# Editing a minibinder against a rap guanine nucleotide exchange factor

The target is rap guanine nucleotide exchange factor 4-like, from Aculeata.

Target sequence: SLKPVIYLKEDIIYKASIEDDCMYFIASGTVVLITFSGKEIYHLHDGDHFGEAGLIYSNKRREESVIALEVCELLRLHRRDFKRLFTANSEFYNILEHIARERSKKIKTLEEQNFEIIKQ

Starting minibinder: MSVRERVREELKSSREGRREVARELLAEEGGDYERAVRAALEAAKGQGVDPIEILYFVAILRAEAERAQ

Here is the predicted structure of the unmutated complex.
Amino acid sequence: SLKPVIYLKEDIIYKASIEDDCMYFIASGTVVLITFSGKEIYHLHDGDHFGEAGLIYSNKRREESVIALEVCELLRLHRRDFKRLFTANSEFYNILEHIARERSKKIKTLEEQNFEIIKQ
Amino acid sequence: MSVRERVREELKSSREGRREVARELLAEEGGDYERAVRAALEAAKGQGVDPIEILYFVAILRAEAERAQ
Repeated sequence: SLKPVIYLKEDIIYKASIEDDCMYFIASGTVVLITFSGKEIYHLHDGDHFGEAGLIYSNKRREESVIALEVCELLRLHRRDFKRLFTANSEFYNILEHIARERSKKIKTLEEQNFEIIKQ
Repeated sequence: MSVRERVREELKSSREGRREVARELLAEEGGDYERAVRAALEAAKGQGVDPIEILYFVAILRAEAERAQ
């Protein structure tokens, strides 16, 4: 099977509300993370990561969509491999859970702001 | 400098050489992804390396292991 994965400009890496069990790292390129309602959250570049919630929480649906803004080379880390190779309750789990929570808070804030605008 | 020492160095200072070092580590471990990951974890143990950098390197090892097949 072919890994890493090459995405072209405007390709969707994953969509909000879909289950996905991978964390991704950007080897090269730029992606944008978007809320369910379409608001941009982050632009991420070479060396950045996203999707880490997929390693920590089972059966959790994505809170954001991720789209390639240019040709991207991504590296994937599957939850099954992560669990097999890393000891539970390790610093890896703790740091990823913290990051996932902080990103989830940002997403919820942006959705609340967007909802308030629509209510005007 | 041994491959494992170079892994430690790359994880602490720079990302530039990581693919080359990952390929060498994988080769040293006979192409076995899980052995290479465990070797990298051992090399980084107690060195204050950012866990995210370790996970990035693990993802590189996976990609290199798959490319070699």

All complexes here are computer models, and every binding outcome is a prediction drawn from them, not a measurement.

## 1. What do I52M and L55E do?

This design is expected to be a much weaker binder than the start, with no reliable placement on the target. Binder Ile52 originally meets target His49, Ile95 and Ile99, while Leu55 nestles among target Phe25, Phe82, Phe86, Phe92 and Leu96. Burying charged glutamate there is probably costly, though methionine may contribute.

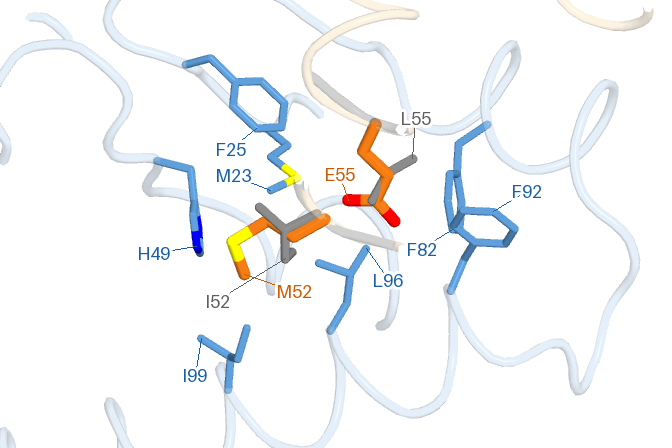
L55E and I52M on the earlier pose near target Phe25, Phe92 and Ile99, with old side chains gray, new ones orange and target residues blue. Each close-up shows one of several predicted models, with close polar atoms joined by dashes; the text follows the consensus of the predictions, so the two can differ.

## 2. How does L41R with P51T fare?

Much weaker binding is predicted, and the pose is uncertain. In the current lead, Leu41 covers target Phe86 and Phe92, and Pro51 rests against target Glu91, Phe92 and Ile95. Both replacements bring polar groups to a largely oily surface.

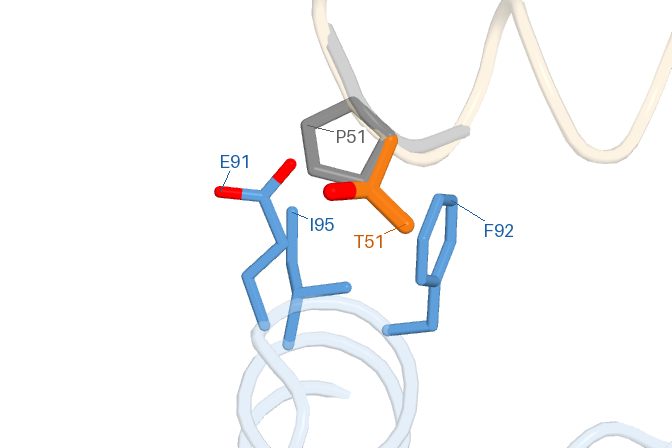
P51T on the earlier pose, beside target Glu91, Phe92 and Ile95.

## 3. What follows from E34R and I60R?

A much weaker binder is expected, with no dependable pose. Binder Glu34 forms a salt bridge with target Arg84, so arginine plausibly turns attraction into repulsion. The other edit puts a charge where binder Ile60 grazes target Leu75.

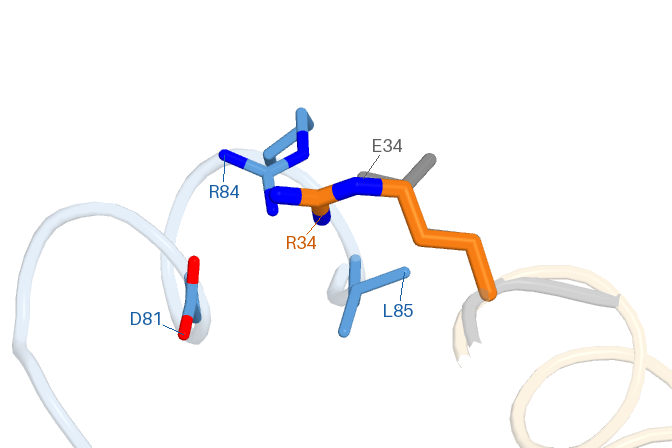
E34R on the earlier pose, near target Asp81, Arg84 and Leu85.

## 4. What about A40V with L41Q?

Predicted binding falls sharply, and the model finds no convincing arrangement. Binder Ala40 has no consistent target contact, so suspicion falls on polar glutamine replacing Leu41 against target Phe86 and Phe92. Valine could also disturb the binder's own fold.

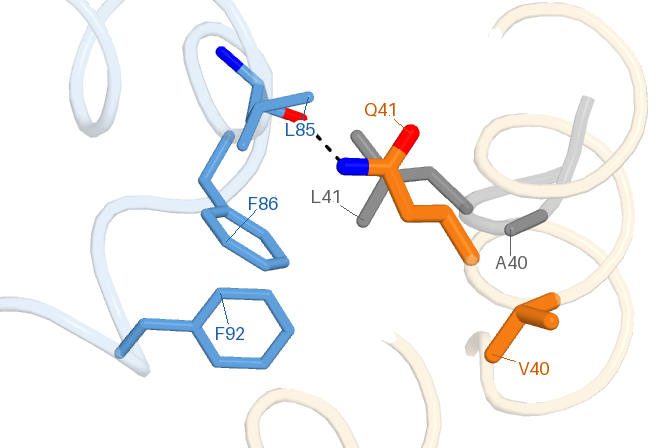
L41Q and A40V with target Leu85, Phe86 and Phe92.

## 5. Where do Y33E and A63V lead?

The design is expected to be a weaker binder. Binder Tyr33 leans on target Leu85, a contact glutamate does not keep, while Val63 reaches target Pro4. Binder Glu34 stops nestling against target Arg84, although Arg62 draws closer to target Asp81. Losing the aromatic ring may outweigh the gains.

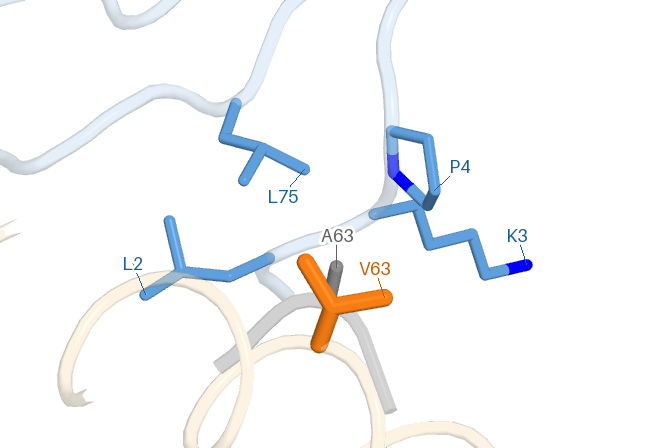
A63V near target Pro4 and Leu75.

## 6. How do R38E and L41F affect binding?

They are predicted to weaken it greatly. Binder Phe41 keeps target Phe92 but trades Phe86 for Leu85, and Glu38 loses arginine's light touch on target Arg84 and Leu85. Binder Tyr33 and Glu34 also leave Leu85, suggesting that helix 3 sits less snugly.

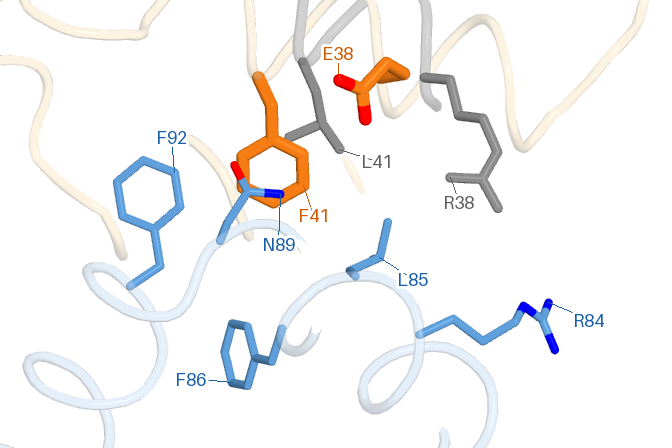
L41F and R38E beside target Arg84, Leu85, Phe86 and Phe92.

## 7. What happens with V37Y and L41I?

Expect a much weaker binder, without a trustworthy pose. In the current lead, Val37 fits against target Leu85, where tyrosine may be too large. Isoleucine keeps binder position 41 hydrophobic but changes the shape facing target Phe86 and Phe92.

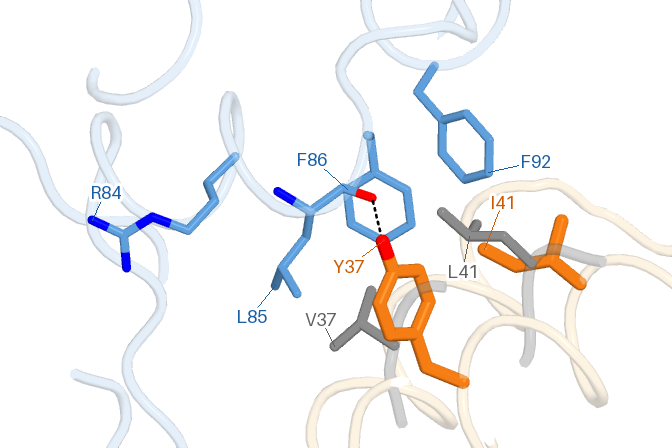
L41I and V37Y near target Leu85, Phe86 and Phe92.

## 8. What comes of A63M and E66W?

The prediction is far weaker binding and an unsettled pose. Binder Ala63 only brushes target Leu75, and Glu66 has no lasting contact. Added bulk might crowd the interface edge, but these contacts do not establish a cause.

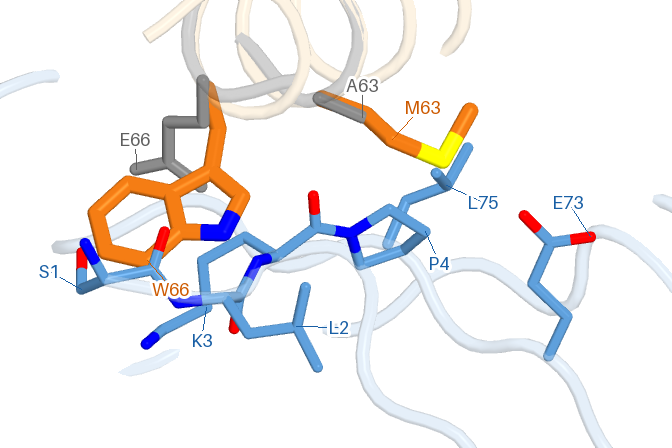
A63M and E66W on the earlier pose, near target Pro4, Glu73 and Leu75.

## 9. What is the effect of E34D with I52A?

This is expected to be a much weaker binder, and its placement is unreliable. Aspartate preserves the binder's negative charge near target Arg84, whereas alanine removes most of the side chain touching target His49, Ile95 and Ile99. That lost packing seems the likelier cause.

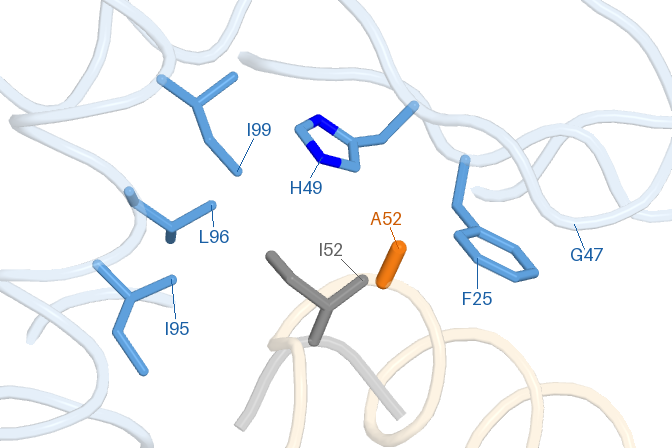
I52A with target His49, Ile95 and Ile99.

## 10. How does V58A with A65L compare?

It is expected to be a stronger binder and becomes the current lead, carrying both edits forward. Binder Val58 only skims target Leu77 and Phe86, yet the smaller alanine settles against Phe86. Binder Val37 also gains target Phe86 and Arg38 gains Leu85, while Ile52 loses His49.

Less bulk may let the helices sit closer. Binder Leu65, like the alanine before it, makes no steady contact, but could act through the fold.

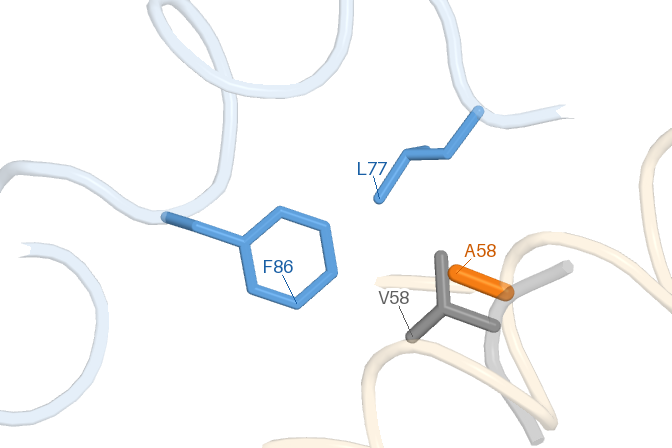
V58A beside target Leu77 and Phe86.

## 11. What do D50S and L55V change?

Predicted binding drops far below the current lead, with no clear pose. Binder Leu55 reaches target Phe25, Leu77, Phe82, Phe86, Phe92 and Leu96, a pocket valine may be too short to fill. Binder Asp50 hardly meets target Ile95, though replacing it could alter the loop before helix 4.

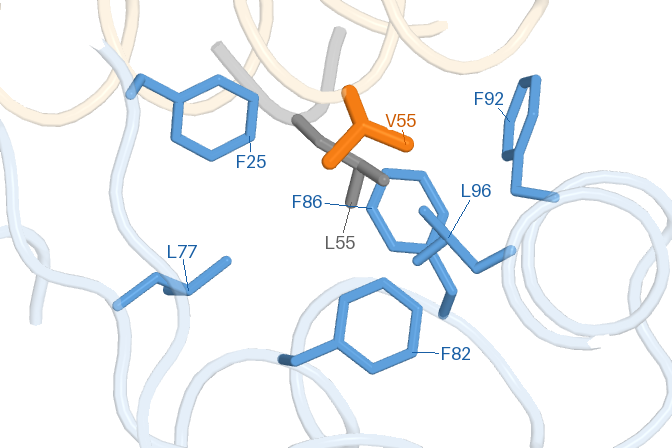
L55V among target Phe25, Leu77, Phe82, Phe86, Phe92 and Leu96.

## 12. What does E34D do alongside A44V?

The pair yields an expected stronger binder, and both edits enter the current lead. Binder Glu34 had been touching only target Leu85; aspartate keeps that contact and restores the salt bridge to target Arg84. Binder Ile60 gains target Leu75, although Arg62 now lies near the like-charged Arg84.

The salt bridge is a plausible reason, but A44V, away from the target before and after, may contribute. The result also points to I52A as the main problem in design 9.

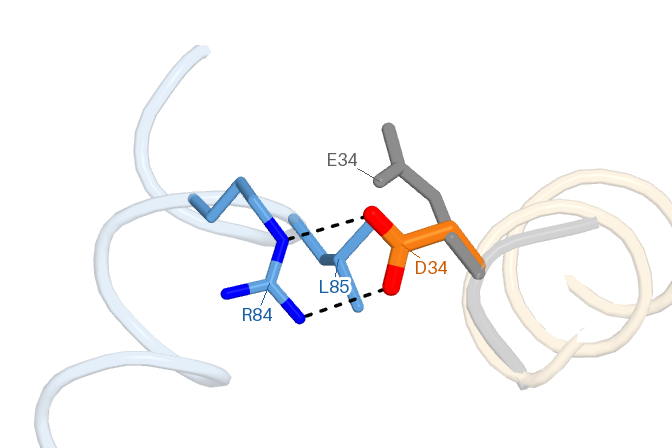
E34D beside target Arg84 and Leu85.

## 13. How do R38A and L41I turn out?

Expected binding is about unchanged, so the current lead stays. Binder Ala38 gives up target Leu85, and Ile41 keeps target Phe86 but loses Phe92. Binder Ile60 leaves target Leu75, while a new salt bridge from Arg67 to target Glu73 may compensate. Isoleucine's tolerance here casts suspicion on V37Y in design 7, though the backgrounds differ.

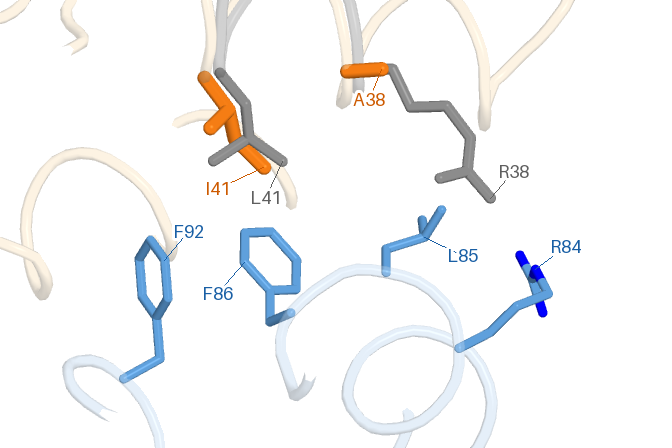
L41I and R38A near target Arg84, Leu85, Phe86 and Phe92.

## 14. What results from L55I and R62Q?

The design is predicted to bind about as well as the current lead and is not kept. Binder Ile55 retains target Phe86, Phe92 and Leu96, exchanging Leu77 and Phe82 for Phe25. Binder Gln62 loses the salt bridge to target Asp81 but also removes the positive charge near Arg84, so these effects may cancel.

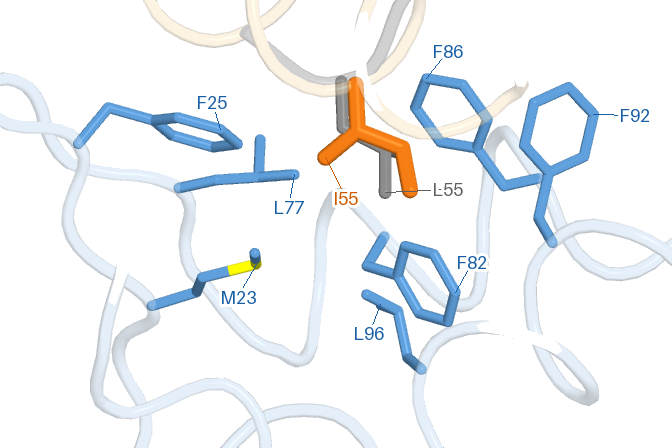
L55I among target Phe25, Leu77, Phe82, Phe86, Phe92 and Leu96.

## 15. Where do R19H and A59I leave the design?

It is expected to be a much weaker binder, lacking a credible pose. Histidine is shorter and mostly neutral, a poor substitute in binder Arg19's salt bridge to target Glu73. Isoleucine may also overfill the space where binder Ala59 meets target Phe25 and Leu75.

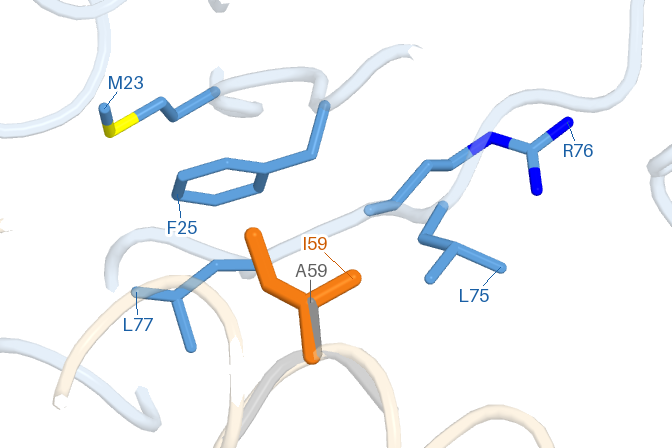
A59I on the earlier pose, near target Phe25, Leu75 and Leu77.

## 16. And L55F with A59G?

Far weaker binding is predicted, with the placement in doubt. Phenylalanine may crowd the target pocket that binder Leu55 fills. Glycine removes Ala59's methyl group from target Phe25 and Leu75 and tends to destabilize helices. Either edit could be responsible.

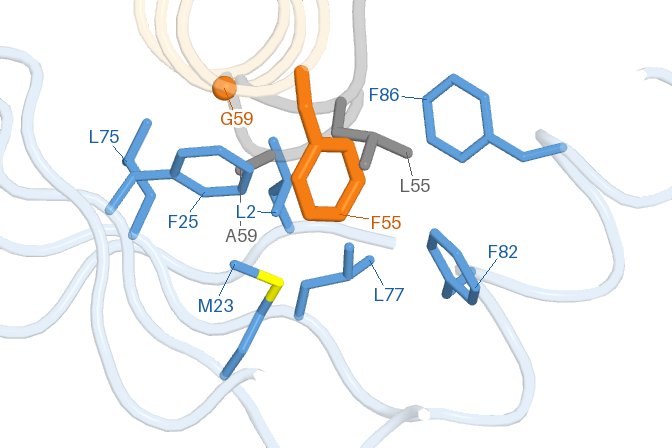
L55F and A59G near target Phe25, Leu75, Phe82 and Phe86.

## 17. What do E10V and Y56Q bring?

A stronger binder is expected, and the current lead takes on both edits. Binder Tyr56 touches target Phe25 and Leu75, while glutamine keeps only Phe25. Neither glutamate nor valine at binder position 10 holds a target contact, so the contacts do not explain the gain.

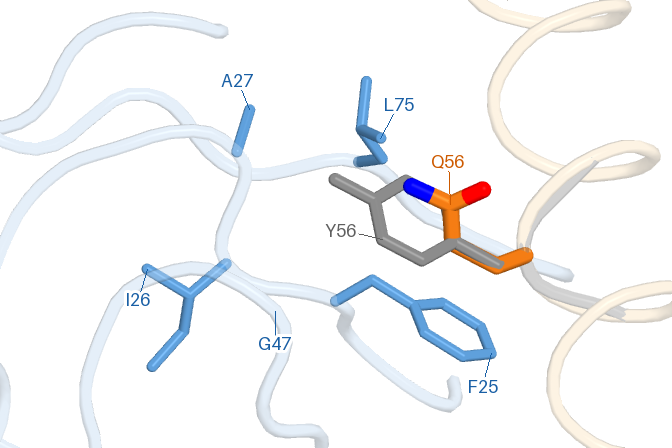
Y56Q near target Phe25 and Leu75.

## 18. What happens with R38Q and A63V?

Predicted binding stays roughly level, and neither edit is kept. Binder Gln38 lies against target Leu85 as arginine does, and Val63 firms up alanine's faint contact with target Leu75. This tolerance suggests Y33E was the main liability in design 5.

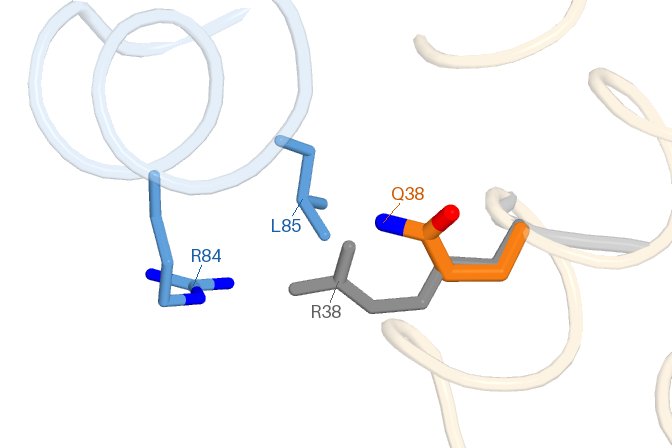
R38Q beside target Arg84 and Leu85.

## The best design and what the target wants

Design 17 is the best overall, carrying E10V, E34D, A44V, Y56Q, V58A and A65L. It is expected to be a much stronger binder than the start, and its interface is modeled with confidence.

Final sequence: MSVRERVREVLKSSREGRREVARELLAEEGGDYDRAVRAALEAVKGQGVDPIEILQFAAILRAELERAQ

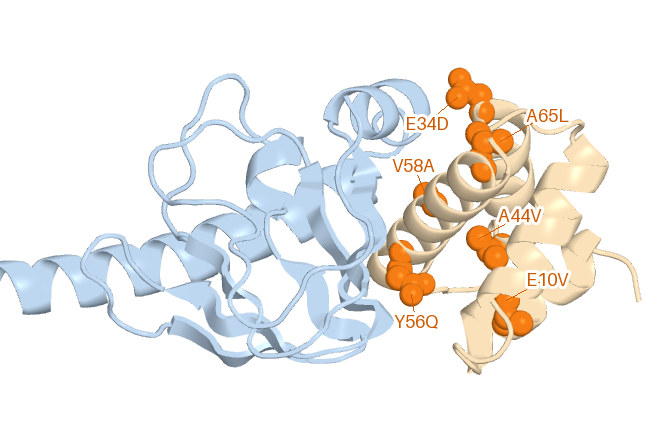
The final complex, with the target pale blue, the binder pale orange and side chains that differ from the start as orange spheres.

Because edits came in pairs, preferences at single positions are inferences. The predictions favor closely fitting hydrophobic side chains over target Phe25, Leu85, Phe86 and Phe92. That means leucine or isoleucine at binder positions 41 and 55, supported by Tyr33, Val37, Pro51, Ile52 and Ile54, with small alanines at 58 and 59.

Around that core, they favor aspartate at binder position 34 facing target Arg84, and Arg19 facing target Glu73, while binder Arg15 hydrogen-bonds to the backbone of target Gly47. Binder positions 38, 56, 62 and 63 accept some variation.

On the binder, the predictions argue against charged or polar residues and aromatic rings at 41 or 55, shortening 52 or 55, enlarging 37, replacing Tyr33 with an acid, moving away from alanine at 59, and placing a positive charge at 34.